# A minibinder on the surface of a Nudix hydrolase domain

The surface covered by this binder is a patch of β-strands, bordered by loops and part of a helix, on a Nudix hydrolase domain-containing protein. It offers tryptophan, methionine and leucine side chains among polar and charged neighbours, and our 88-residue minibinder lays two helices across it.

Target sequence: MRDASVVLALDANDLVALLSADFPHHGGEYLFLPGGRREAGETPLDCARRELREEAGVAAEQWHLLGSHLITLGSTARVHIYEARGLALGAQELTETEQDFKLMWWPMSDALQAVHEGRFLLPAGPLALLLADRRRTA

Starting binder: MEKRKKQFEEMANAIARLADLVVKKGLSAERLERYLKLNKKALVEYIGEEDADKLIKETVDFYDKNPEKREELAKRFKERLKELYEAQ

Backbone model:
Amino acid sequence: MRDASVVLALDANDLVALLSADFPHHGGEYLFLPGGRREAGETPLDCARRELREEAGVAAEQWHLLGSHLITLGSTARVHIYEARGLALGAQELTETEQDFKLMWWPMSDALQAVHEGRFLLPAGPLALLLADRRRTA
Amino acid sequence: MEKRKKQFEEMANAIARLADLVVKKGLSAERLERYLKLNKKALVEYIGEEDADKLIKETVDFYDKNPEKREELAKRFKERLKELYEAQ
């Protein structure tokens, strides 16, 4: 299992790039953040930049590592969680992902409420949102 | 069928709260248009591209031309989106 990067991308008004898709095995539609596994030769940040561009069609000028965490008991792979700001939002004209993922931009407060409601597929999204929220209020 | 309707309602509510954010922060009609277009793919999924473009234009025009009624923006958006969805 290779490392992964996950990106919390926030615009100037704290809109968050979120993805959703249907996961029938888990009984419905779930939310998640842009992200994916690191490719050969990438740093964790390179991976984060690539995944944000691929899945949300945007670039960011400012990057902050929120945390790096082990994923499973049986692997040394880490998830590297980034906050990205200074977004180039004109990039919505870039190629979207070819997967069935639906891109949405939500107020961060709604994304945080969705964490509480168990709407996220994977723990890295909730962790990113909570770490970023604590950083803002610290 | 029932799952799709729930997914539609969740998407509609999220974009409506985005409209509430625009009103609360006093953002420009141009910014509202940009934010709605960022969510266009989600709209297209349920109402098609032509109706998504029409809805975005109607919503932005209402906001721009009716500053005294801007608090109605999210409700108006949801009602029109539901009408377009049910017409499919």

Every structure and binding effect we discuss is inferred by computation, not observed in an experiment. Each mutant is made from, and compared with, the best design so far, which we call the parent. Mutations are always in the binder.

## The two binding helices and the loop between them

Does the Y35→F mutant lose affinity for the target? Yes, a large loss is predicted. In the parent, Y35 on the second helix rests against target D11 and L15 and hydrogen-bonds to target D11 and N13. Phenylalanine keeps the ring and lacks only the hydroxyl, which suggests that those hydrogen bonds matter. The mutant cannot be placed reliably on the target, so we have no new contacts to inspect.

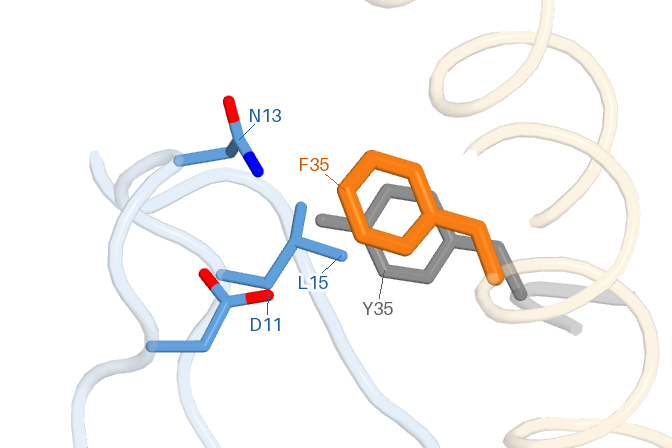
Y35→F beside target D11, N13 and L15, with the old side chain in gray, the new one in orange and target residues in blue. The close-ups each come from a single predicted structure, whose polar contacts are dashed; the description keeps to bonds found in a majority of the models.

If you tried K3→G, A14→L and R17→K together, what would you anticipate? Predicted binding improves, and this mutant becomes the parent. All three sit on the first helix. G3 gives up a salt bridge to target D22, while K17 keeps the one to target D110. Where alanine reached only target W106, L14 also meets M104 and D110, and binder M11 and I15 now settle against target M104 too. Fuller hydrophobic packing is a plausible cause, though we cannot credit any one mutation.

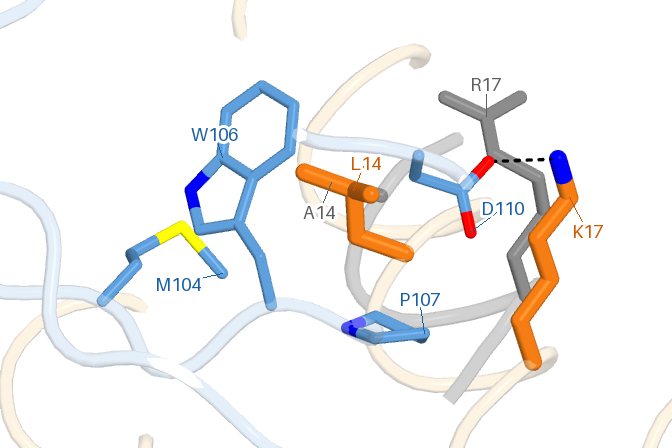
A14→L and R17→K with target M104, W106, P107 and D110.

Does L27→V leave binding unchanged? No, computed binding drops sharply. Leucine and valine alike only graze target N13 from this loop position. Elsewhere, binder L18 loses its contact with target P107, and binder N39 its packing against target W105. Perhaps the shorter, branched valine alters how the helices sit, but its own contacts do not explain the result.

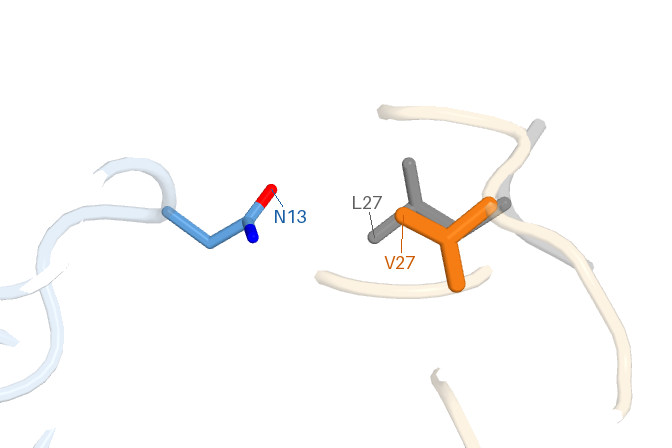
L27→V next to target N13.

Would a mutant carrying K17→S, L18→Y and L38→R be preferred over the parent? No, the parent is predicted to bind far better. S17 trades the salt bridge with target D110 for a hydrogen bond, and Y18 keeps leucine's partners, target L15 and P107. R38 still lies against target L89 and W105 but adds a salt bridge to target D11. Meanwhile binder Y35 loses its hydrogen bonds to D11 and N13, and binder R31 bonds to N13 instead. New polar contacts may be displacing better ones, although the three mutations cannot be separated.

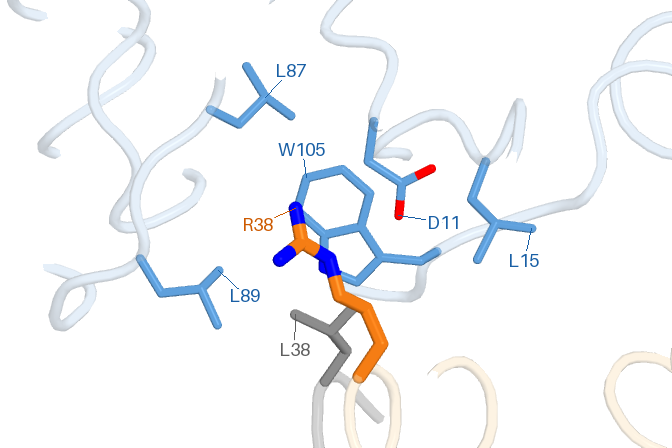
L38→R among target D11, L15, L87, L89 and W105.

Is N39→V predicted to improve on the parent? No, it is a long step backward. N39, on the second helix, sits against target M104 and W105 and hydrogen-bonds to the backbone of W105. Valine's side chain cannot make that bond, and the mutant has no dependable modelled position. A likely lesson is that an exposed strand backbone needs a polar partner, even among greasy side chains.

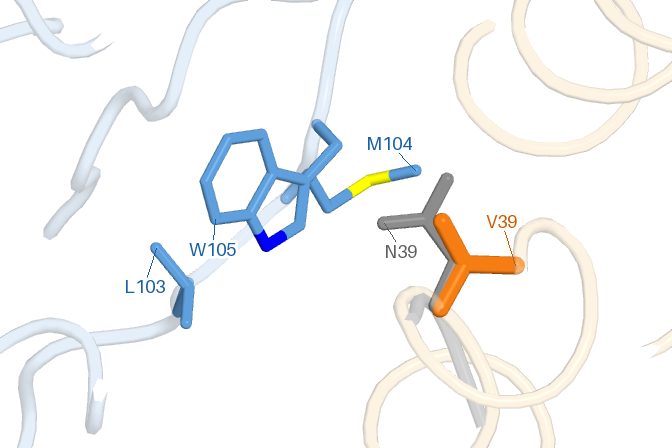
N39→V, laid onto the parent's pose, with target L103, M104 and W105.

## Where the first helix meets target D110 and L15

Does K17→T cost affinity? No, predicted affinity is about the same, and the parent stays. Threonine gives up the salt bridge to target D110 but still touches that residue and also reaches target P107. The added packing may offset the lost charge pair, or lysine's salt bridge may be worth little, as is common near solvent.

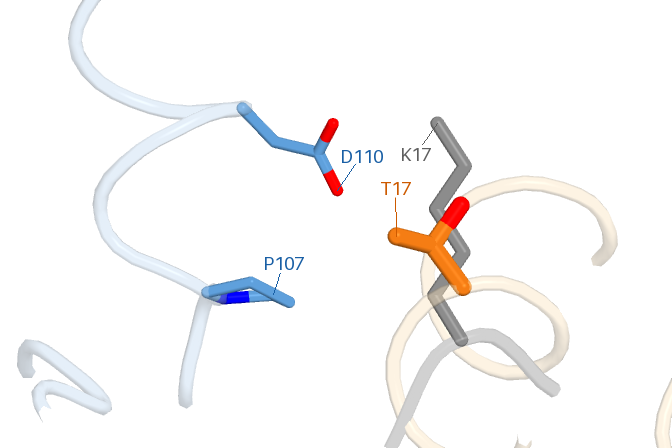
K17→T with target P107 and D110.

What would you expect from K17→R, which restores the starting residue? Modelled binding improves, and we carry R17 forward. Like lysine, arginine lies against target D110 and forms a salt bridge with it. Elsewhere, binder L27 gains contact with target N13, while binder L18 leaves target P107. The contacts do not clearly explain the gain, though arginine's flat guanidinium group may pair better with a carboxylate. This also suggests that the earlier triple mutant improved despite R17→K.

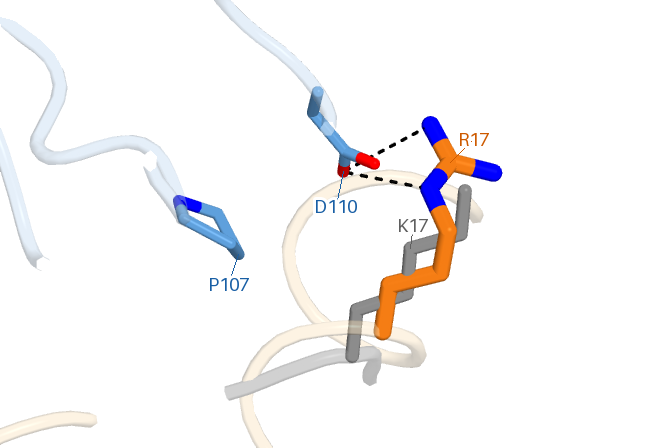
K17→R with target P107 and D110.

Is binding unchanged by L18→M? Yes, the prediction is essentially the same, so we keep leucine. Both side chains rest on target L15. They are hydrophobic and similar in volume, which appears to be enough for this contact.

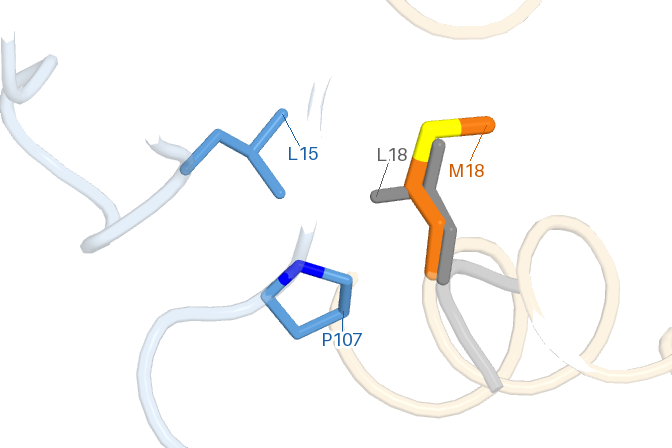
L18→M near target L15 and P107.

## The second helix and its surroundings

Would K41→H engage the target better than the parent does? No, neither has a clear predicted advantage, and K41 stays. Lysine only brushes target E96, and histidine makes no lasting contact, so there is probably little here to lose.

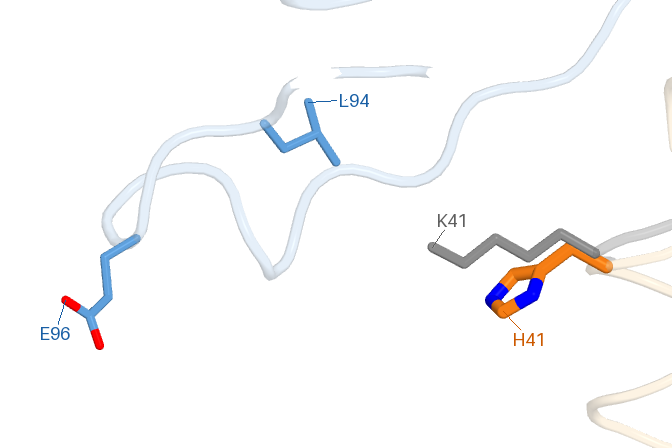
K41→H near target L94 and E96.

Can you tell whether Q7→D, L27→F and N39→F together are an improvement? They are predicted to be much worse. In the parent, Q7 skims target E29, L27 touches target N13, and N39 bonds to the backbone of target W105. No trustworthy arrangement emerges for the mutant. Losing that backbone bond would fit what we saw with valine, but a bulkier loop residue or an acid near E29 could also contribute.

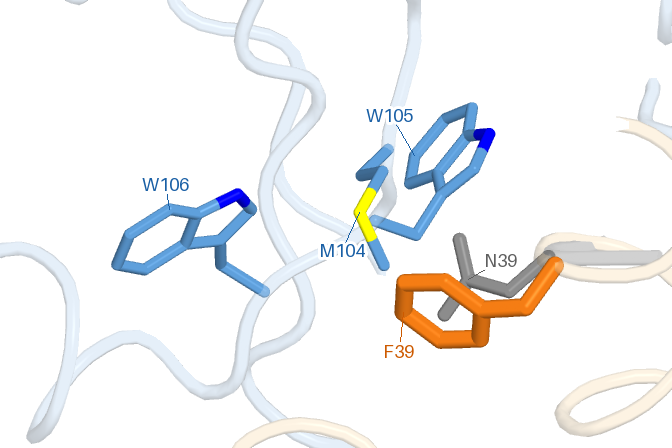
N39→F, laid onto the parent's pose, with target M104, W105 and W106.

Does the L38→I mutant lose affinity? Yes, and the computed loss is large. Both isomers touch target W105, so the contacts offer no explanation. Isoleucine branches closer to the backbone and is less favorable in a helix, so shape or helix stability may be responsible.

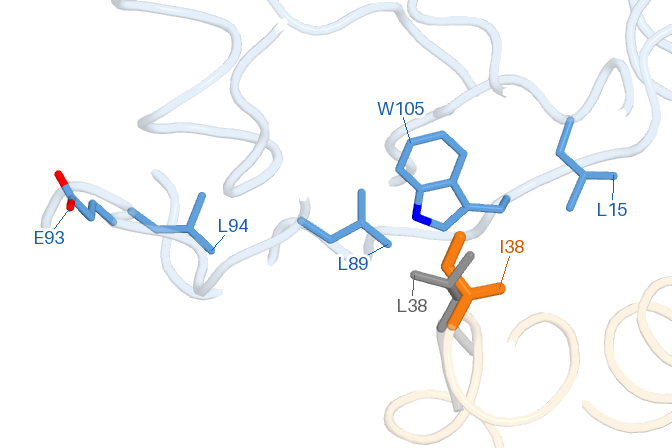
L38→I among target L15, L89, E93, L94 and W105.

Suppose you combine E10→S, Y35→F and L38→K: what happens? Predicted binding declines steeply, and the mutant's placement is too uncertain to read. The mutations remove the acid that pairs with target R119, the hydroxyl that bonds to target D11 and N13, and the leucine against target W105. Y35→F was damaging alone and may suffice here, so we learn little about the other two.

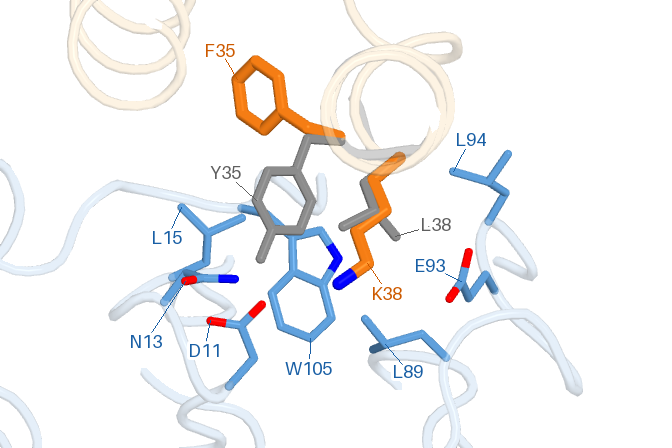
L38→K and Y35→F, laid onto the parent's pose, with target residues including D11, N13, L15, L89 and W105.

Does Y35→Q leave binding where it was? No, modelled binding falls a long way. Glutamine still touches target L15 but makes neither of tyrosine's hydrogen bonds, and binder K25 and L27 lose contact with target N13. Taken with phenylalanine, this suggests that the site needs both a polar tip and a rigid ring to hold that tip in place.

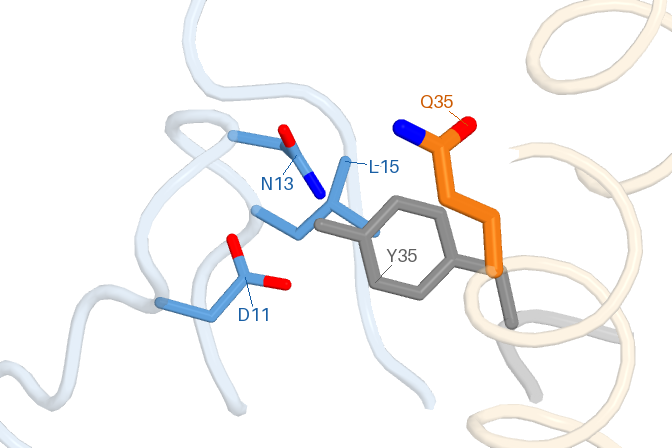
Y35→Q beside target D11, N13 and L15.

## The first helix over target M104 and W106

Would L14→I be preferred over the parent? Yes, it is predicted to bind better, and it becomes the new parent. Isoleucine meets the same target residues as leucine: M104, W106 and D110. Binder Q7 now rests against target E29, although binder E10 also comes near that like charge. A snugger fit is a reasonable guess. Notice that the same swap was costly at binder position 38, so how conservative a mutation is depends on its site.

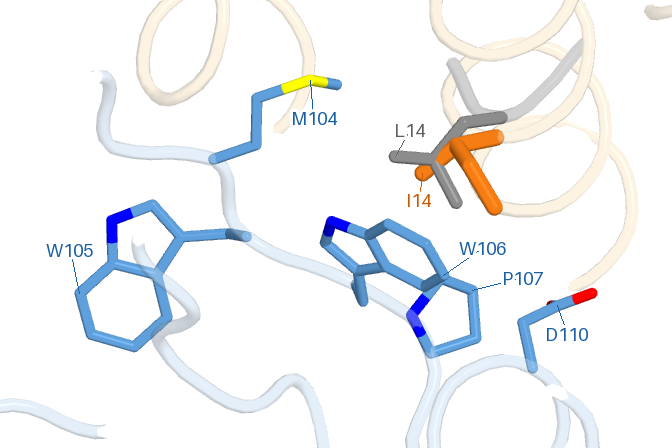
L14→I with target M104, W105, W106, P107 and D110.

Should we expect E10→F to improve on this parent? No, the prediction is a step backward. E10 sits close to the negative target E29, but it also touches target W106 and forms a salt bridge with target R119. Phenylalanine merely leans on R119. Relieving the repulsion apparently does not repay what is lost.

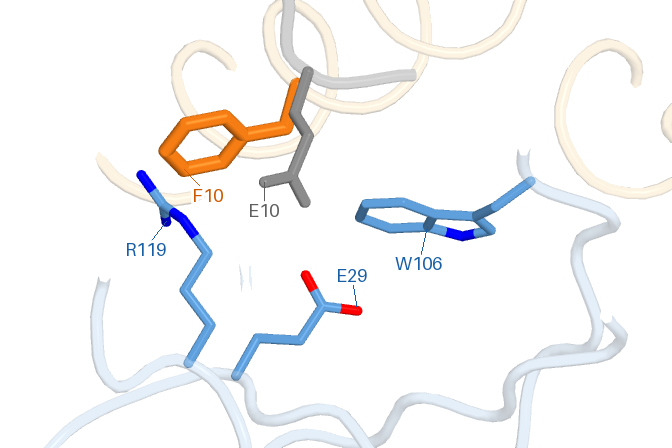
E10→F with target E29, W106 and R119.

Is affinity lost with I14→M? Yes, predicted affinity is far lower. Methionine keeps target M104 and W106 but touches P107 in place of D110, and binder N39 loses its packing against target W105. The longer, more flexible chain may seat the helix less well than leucine or isoleucine does.

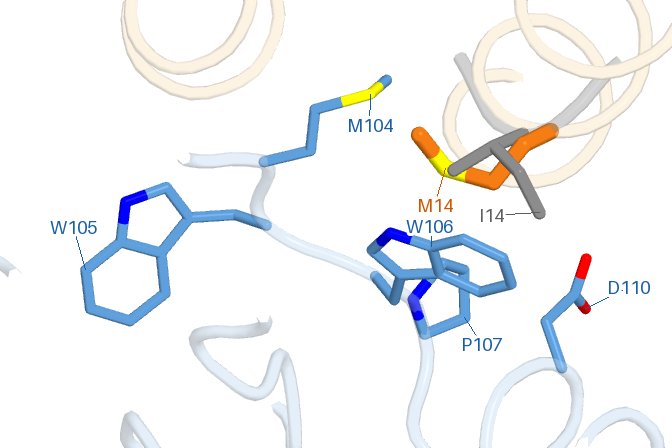
I14→M with target M104, W105, W106, P107 and D110.

What would you anticipate from I14→M, I15→Y and L38→F together? Computed binding declines greatly, with no credible bound arrangement. In the parent, I14 and I15 cover target M104, and L38 lies against target L89 and W105. The aromatic rings may crowd these sites, but I14→M was harmful alone, so we cannot assign them the blame.

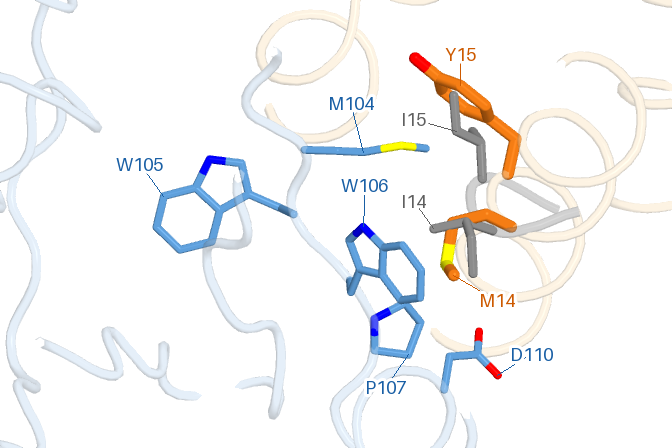
I14→M and I15→Y with target M104, W105, W106, P107 and D110.

## The interface as a whole

The best design differs from the start by K3→G and A14→I, with position 17 back at arginine. It is predicted to bind far better than the starting binder, and its interface is modelled with confidence.

Final binder: MEGRKKQFEEMANIIARLADLVVKKGLSAERLERYLKLNKKALVEYIGEEDADKLIKETVDFYDKNPEKREELAKRFKERLKELYEAQ

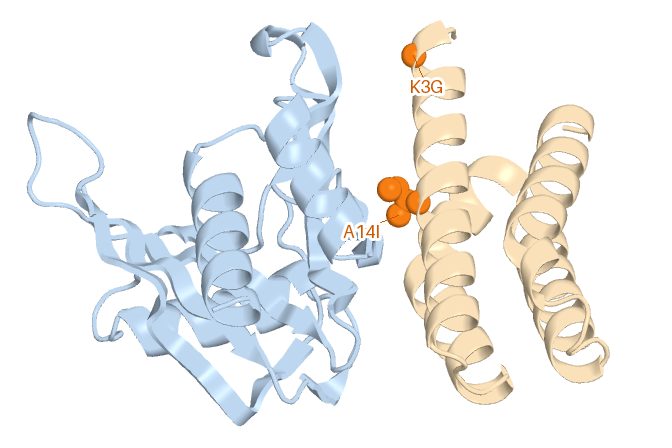
The final complex, with the target in pale blue, the binder in pale orange and side chains that differ from the start as orange spheres.

So what does this target want? On the binder's second helix, the predictions favor tyrosine at 35 to hydrogen-bond with target D11 and N13, leucine at 38 against target L89 and W105, and asparagine at 39 to bond with the backbone of W105. On the first helix, they favor a branched hydrophobic residue at 14, preferably isoleucine, over target M104 and W106. Flanking it, they favor glutamate at 10 for target R119 and arginine at 17 for target D110.

The binder appears to tolerate methionine at 18 and histidine at 41, and to manage without the salt bridge from position 3. The predictions argue against removing the hydrogen-bonding groups at 35 and 39, and against phenylalanine at 10. They also warn against treating hydrophobic residues as interchangeable: methionine at 14, valine at 27 and isoleucine at 38 each carry a large predicted cost.